# A nanobody against Arabidopsis SUV3: the interface residue by residue

A tyrosine set among helical lysines and arginines marked this site on the mitochondrial RNA helicase DExH16 (SUV3) of Arabidopsis thaliana. The binder was a 122-residue nanobody, numbered here sequentially, as is the target. However plausible, the structures and binding effects described were computed, not measured.

Target sequence: LVEDILKVTGDDVEVHTYERLSPLVPLKVPVSSVSSIKTGDCLVTFSRKDIYAYKKTIERAGKHLCSVVYGSLPPETRTAQATRFNDETNDFDVLVASDAIGMGLNLNISRIIFSTLQKYDGSETRDLTVSEIKQIAGRAGRFQSKFPIGEVTCLHKEDLPLLHSSLKSPSPILERAGLFPTFDLLS

Starting nanobody: EVQLVESGGGLVQPGGSLRLSCAASGFTFSEYDMGWFRQAPGQEREFVALISWSGYDTYYSDSAKGRFTISRDNAKNTVYLQMNSLKPEDTGVYFCAAGEYSDTLDFEYDYWGQGTQVTVSS

In silico complex, binder last:
């Protein structure tokens, strides 16, 4: 009610000073065990074989079902997987995905978990670049309300130093509706 | 010895229905994704449907979606394909396949059945 009055009579006073907050919290503790997977997690990996292997491993623990997203999925299937993940009325509350996350998709991710910070690029296995790490990590929390906080960590403790150092530079993450990189990592 | 044995094929008129079964033995059925493929004479084998090991996920080709239903019974080590509204284009040999980490793309399946003939003609 008070907000409505201010919008009518003095909306030029404070509207420009409000910022949208989408904070990203790098966690200090890895997800070392399937038992630490929780609702809203997105486990990122870089091959279709690994996507389905992690999905099976997580589902066998009996606490979560997983949607999957990767670049070579047909568009209708990618949309159905994303819708199922976002739908709080079903048990598909974890996502296993490639770094092709979310192009044209709205994904309500609470925590990004890197299974590895290396990928095969068609000729060699290499570390992810700082830009790649930031883009993937930035998917956590971007489409939630301004109060939810996005989290990011790794499966393996050994990867945390590179994750944290990559995220220390000033955040390039700006609110850009519908602008995500297009990936085709699994074809 | 691993065996996948399809049954339930036959001759049916357009618009009719068939239910295919695939009985599995020789491996831990409940740990495998199961799929159905088909092959018409002179054509490549094509994906029809896939069901995950848990039964919670199903995938269909465009030609099968809306008409075919894949299901599994882990207690009986059997996967099924219910085919409704059959068309002459559905004619072919239908194969059951099993894979540990299978998807709808040309990912390698570990085991294949010998197939059952489905013929749709007036």
């Amino acid at each position: 009610l008070v907000e409505d009055i201010l919008k009518v009579t003095g909306d030029d006073v404070e509207v420009h000073t409000y910022e949208r907050l989408s904070p990203l919290v790098p966690l200090k503790v890895p997800v070392s065990s399937v038992s630490s997977i929780k609702t809203g997690d997105c486990l990122v990996t870089f091959s279709r074989k690994d996507i389905y292997a992690y999905k099976k491993t997580i589902e066998r623990a009996g606490k979560h079902l997983c949607s999957v997203v990767y670049g070579s999925l047909p568009p209708e299937t990618r949309t159905a997987q994303a819708t199922r993940f976002n739908d709080e009325t079903n048990d598909f509350d974890v996502l296993v995905a490639s770094d092709a996350i979310g192009m044209g998709l709205n994904l309500n991710i609470s925590r990004i978990i890197f299974s590895t910070l290396q990928k095969y690029d068609g000729s060699e296995t290499r570390d992810l670049t700082v830009s790649e790490i930031k883009q993937i990590a930035g998917r956590a929390g971007r489409f939630q309300s301004k109060f939810p906080i996005g989290e990011v960590t790794c499966l393996h403790k050994e990867d945390l130093p590179l994750l944290h150092s990559s995220l220390k530079s000033p955040s390039p993450i700006l609110e850009r509706a519908g602008l995500f990189p297009t990936f085709d990592l699994l074809s | 010895e691993v065996q996948l044995v399809e049954s339930g094929g036959g001759l049916v008129q357009p618009g009719g229905s068939l239910r295919l079964s695939c009985a599995a033995s020789g491996f831990t059925f409940s740990e495998y994704d199961m799929g159905w493929f088909r092959q018409a004479p002179g054509q490549e084998r094509e994906f029809v449907a896939l069901i995950s090991w848990s039964g919670y996920d199903t995938y269909y080709s465009d030609s099968a979606k809306g008409r075919f239903t894949i299901s599994r019974d882990n207690a009986k080590n059997t996967v099924y394909l219910q085919m409704n509204s059959l068309k002459p284009e559905d004619t072919g040999v239908y194969f059951c396949a099993a894979g540990e980490y299978s998807d709808t793309l040309d990912f390698e399946y570990d085991y294949w059945g010998q197939g059952t003939q489905v013929t749709v003609s007036s």

At the start, the binder's Y101 and D103 lay against that tyrosine, Y52. Binder aspartates paired with the target's basic residues: D33 with K56, D57 with K55 and R84, and D103 with R48. The binder's W53 rested on target K56, E59 and R60. Each variant was built on and compared with the baseline, the best design so far.

## CDR2 and the strand at target L65

The first variant, S30D with Y56H and F95Y, was expected to be a weaker binder. Of the replaced residues, only Y56 had held a steady contact, against target L65. No reliable pose emerged, so the loss could not be traced to one mutation.

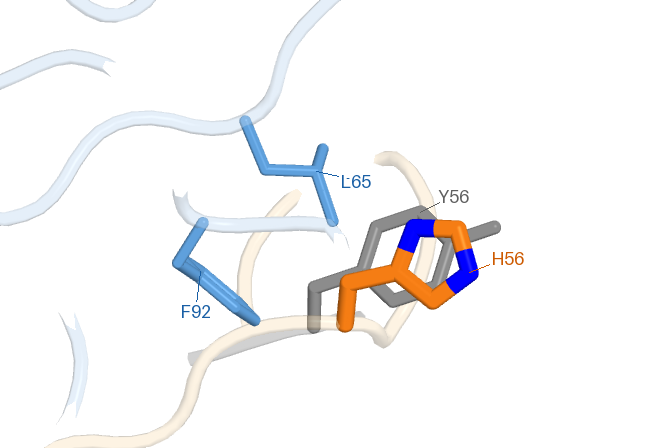
Binder mutation Y56H beside target L65 and F92, with the old side chain in gray, the new one in orange and target residues in blue. Throughout, dashed lines are the polar contacts of just the one model drawn; the description keeps to bonds found in a majority of the models.

Combining Y56H with the framework mutations V79L and Q117L was predicted to be damaging. Neither framework position had engaged the target, and the pose was again uncertain. Suspicion fell on the shared histidine, which may cover L65 less well than a longer side chain, although it was never tested alone.

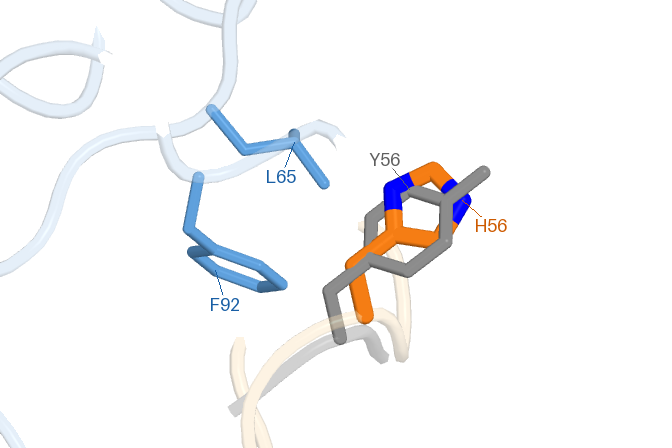
Binder mutation Y56H with target L65 and F92.

E1D, S52Q and A64E together gave what was expected to be a weaker binder. None of the original residues had a steady target contact, and the variant could not be placed with confidence, leaving the result unexplained.

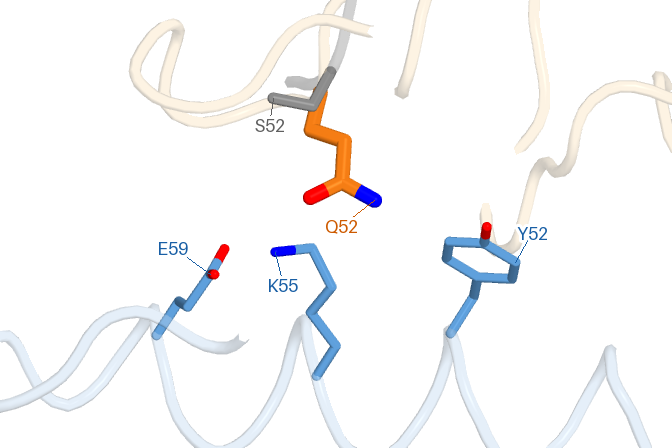
Binder mutation S52Q near target Y52, K55 and E59.

## CDR3 and the surface around target Y52

A variant carrying Q43K, K87R, T104F and Y109S was predicted to be advantageous, and it became the baseline. Where the binder's T104 had made no lasting contact, F104 lay against target Y52 and V68, with a backbone hydrogen bond to Y52. An aromatic ring can cover nonpolar surface beyond a threonine's reach. The other mutated positions stayed out of contact, making F104 the likeliest contributor, though its effect was not isolated.

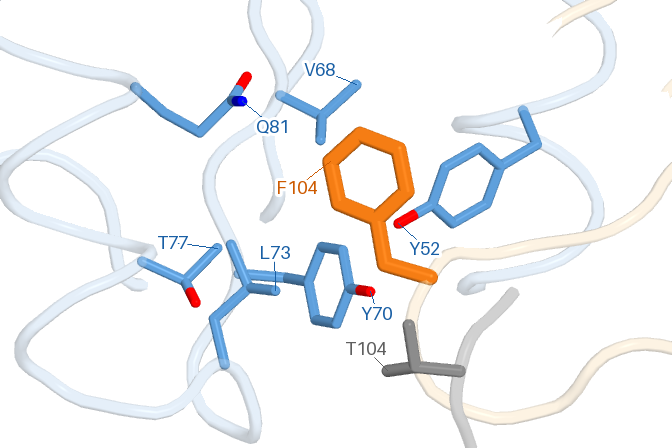
Binder mutation T104F among target Y52, V68, Y70, L73, T77 and Q81.

S52Y with F104Y was predicted to be tolerated, with no clear gain, and the baseline stood. The binder's Y104 kept the phenylalanine's contacts and added hydrogen bonds to target Q81 and R84, while the new CDR2 tyrosine leaned on target K55. Binder Y59 and Y101 also gained hydrogen bonds, but W53 lost its contact with target K56. The added polar bonds may only have repaid the cost of displacing water.

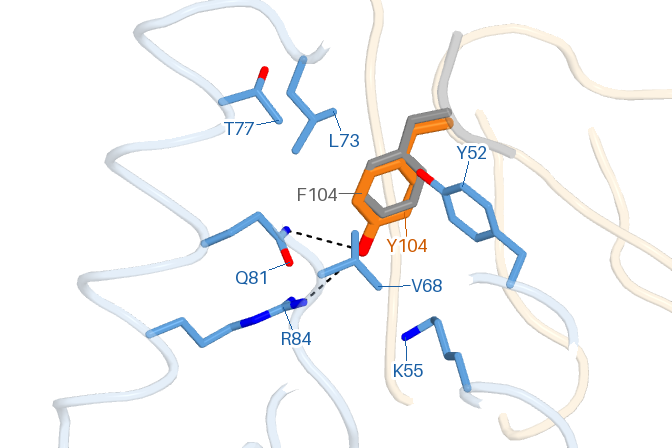
Binder mutation F104Y with target residues including Y52, V68, Q81 and R84.

With S30D, A75S and F104Y, the nanobody was expected to be neither a stronger nor a weaker binder, and the set was not kept. Here Y104 gave up target Y52 and V68 for L73. Binder D30 only grazed target R60, and D103 settled against target R48. These gains and losses appeared to balance.

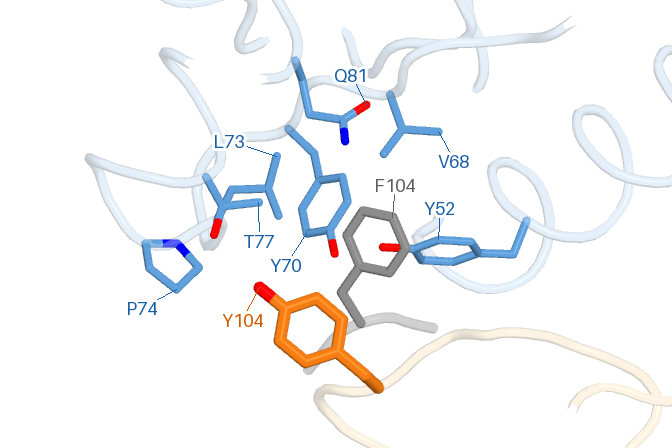
Binder mutation F104Y with target residues including Y52, V68 and L73.

On its own, F104Y was predicted to be damaging. The ring left target Y52 and V68 for Y70, L73 and P74, and the backbone hydrogen bond moved to Y70. Target K56 gained a salt bridge to binder E100 but lost its contact with W53 and its backbone hydrogen bonds with E31 and E100. The added hydroxyl thus seemed to carry a cost, which accompanying mutations may have offset in the two previous variants.

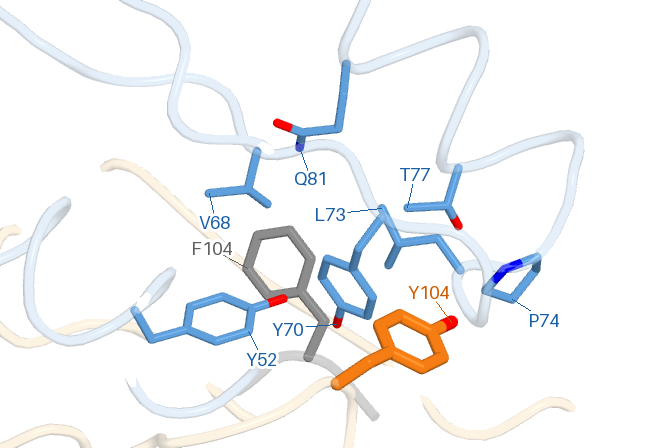
Binder mutation F104Y with target residues including Y70, L73 and P74.

## The CDRs along the charged helix

The pair Y32D and D57V was expected to make a far weaker binder. Binder Y32 had no steady contact, whereas D57 had formed salt bridges with target K55 and R84 and touched F92. Valine could supply neither bridge, a loss that plausibly outweighed any relief of repulsion from target E59. The new pose was unreliable, and Y32D may also have contributed.

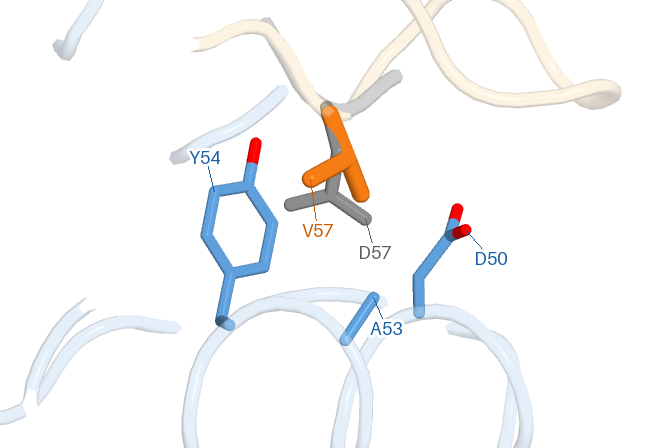
Binder mutation D57V, with the old binder laid onto the new pose and target D50, A53 and Y54 drawn.

S54H, G92A and F104Y were together predicted to be slightly advantageous, and all three entered the baseline. Unlike the short serine, H54 reached the target, hydrogen bonding to E59 and resting against E59 and L65. Binder A92 made no contact. The pose shifted, with Y104 on target L73 and P74, and target K56 again traded its E31 and W53 contacts for a salt bridge to E100. Since F104Y alone had been unfavorable, the histidine was a plausible source of the small gain.

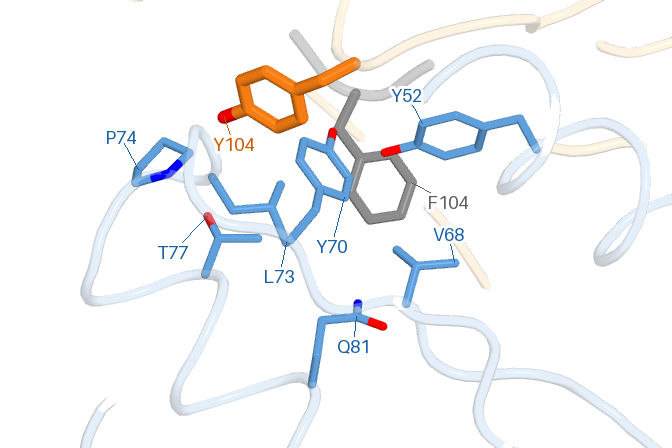
Binder mutation F104Y amid target Y52, V68, Y70, L73, P74, T77 and Q81.

M34V with A64E was predicted to be damaging. Neither position touched the target before or after, yet binder D103 lost packing against target R48, as did Y104 against P74, while Y101 gained a backbone hydrogen bond to target K56. Residue 34 usually points into a nanobody's core, so shrinking it may have unsettled the loops. However, A64E had also appeared in an earlier unfavorable variant.

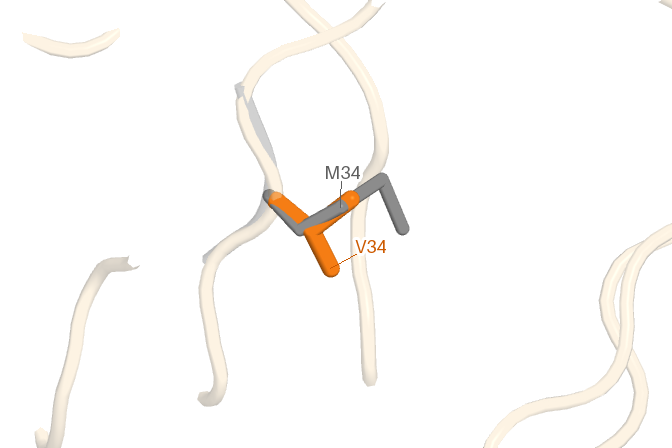
Binder mutation M34V, with no target residue close enough to be drawn.

The single mutation W53E was predicted to be tolerated, and it was not carried forward. The tryptophan had lain across target E59 and R60, whereas the glutamate formed salt bridges with K56 and R60. Binder E100 meanwhile lost its own bridge to K56. Charge pairing apparently replaced aromatic packing at about equal value, perhaps partly because the two glutamates competed for one lysine.

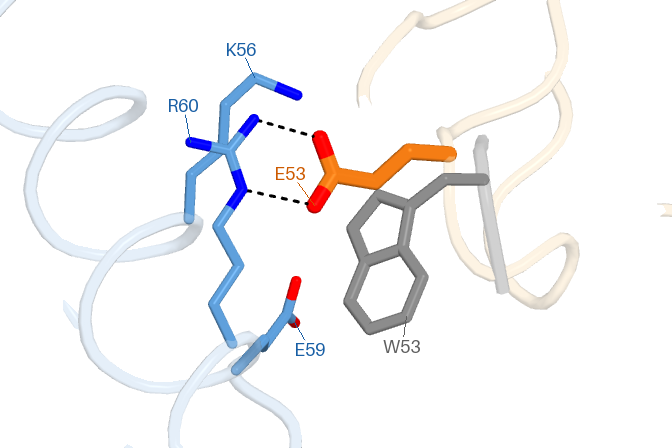
Binder mutation W53E facing target K56, E59 and R60.

## CDR2 and the loop at target F92

Introducing S30D and Y56R was expected to yield a stronger binder, and this variant became the baseline. The binder's R56 preserved the tyrosine's packing against target L65 and F92 and added a salt bridge to D91. Arginine suits such an edge because its long stem can lie on nonpolar surface while its charged tip reaches an acid. D30 had no steady contact, which pointed to R56 without proving it responsible.

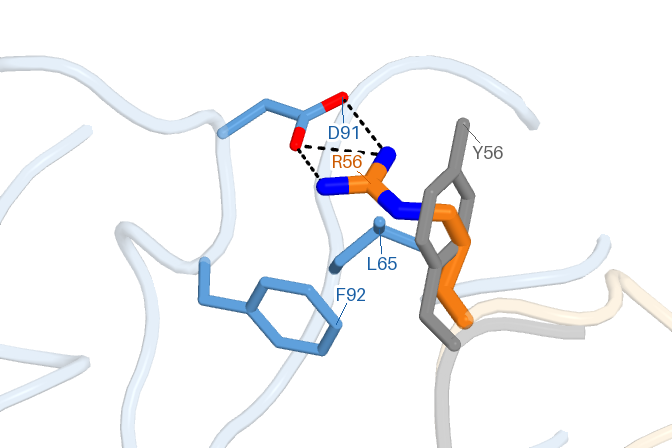
Binder mutation Y56R beside target L65, D91 and F92.

## The flank of CDR2 and the adjoining framework

D62V was predicted to be damaging, though with some doubt, and was not kept. Neither aspartate nor valine engaged the target from this framework position, so the contacts offered no explanation.

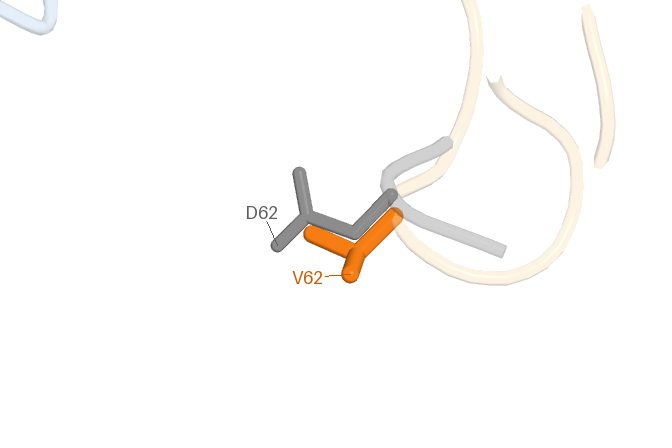
Binder mutation D62V, with no target residue near enough to appear.

The combination of Y59W and F95Y was predicted to be tolerated, leaving the baseline unchanged. Binder Y59 had only brushed target Q81, while the larger tryptophan lay against L73 and T77. Position 95 remained out of contact. The extra packing brought no evident net benefit.

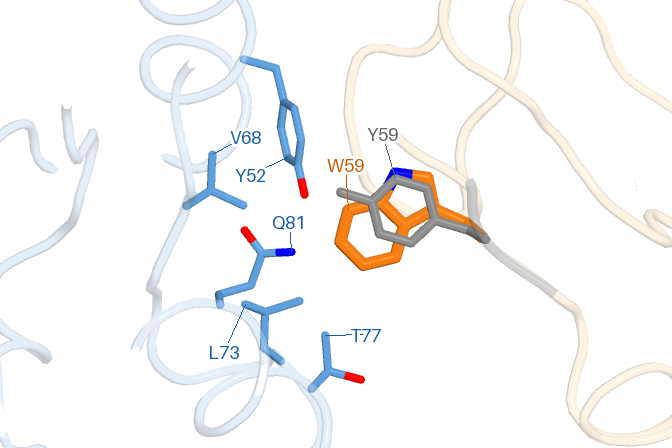
Binder mutation Y59W near target Y52, V68, L73, T77 and Q81.

## The interface as a whole

The best design carried S30D, Q43K, S54H, Y56R, K87R, G92A, T104Y and Y109S. It was expected to be a far stronger binder than the starting nanobody, and its interface was modelled with moderate confidence.

Final nanobody: EVQLVESGGGLVQPGGSLRLSCAASGFTFDEYDMGWFRQAPGKEREFVALISWHGRDTYYSDSAKGRFTISRDNAKNTVYLQMNSLRPEDTAVYFCAAGEYSDYLDFESDYWGQGTQVTVSS

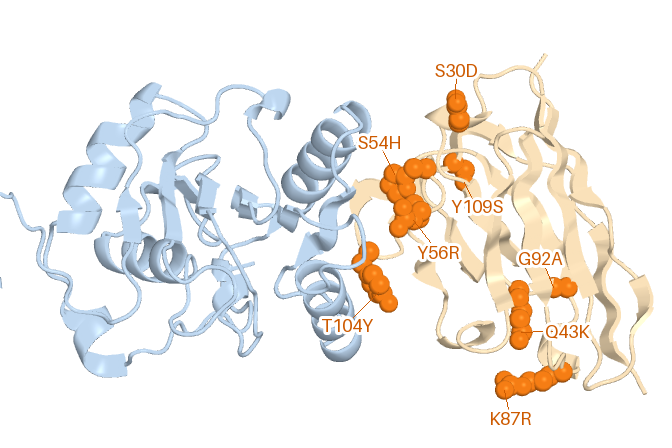
The final complex, with the target in pale blue, the binder in pale orange and side chains that differ from the start as orange spheres.

The predictions favored a binder that met this site's charges and covered the nonpolar patches between them. Acidic side chains at binder positions 57, 100 and 103 paired with the target's K55 and R84, its K56, and its R48, respectively, while binder K65 met target E76. In CDR2, the favored designs had histidine at 54 to hydrogen bond with target E59, and arginine at 56 to span L65, F92 and D91. Position 53 accepted either tryptophan or glutamate. In CDR3, they had aromatic rings at 101, against target Y52, and at 104, where phenylalanine was preferred in the direct comparison and tyrosine was retained only alongside S54H and G92A.

The predictions argued most strongly against the pair Y32D and D57V. They also disfavored the combinations containing Y56H, S52Q, M34V or A64E, and probably valine at 62. Additional contacts alone did not reliably signal a stronger predicted binder.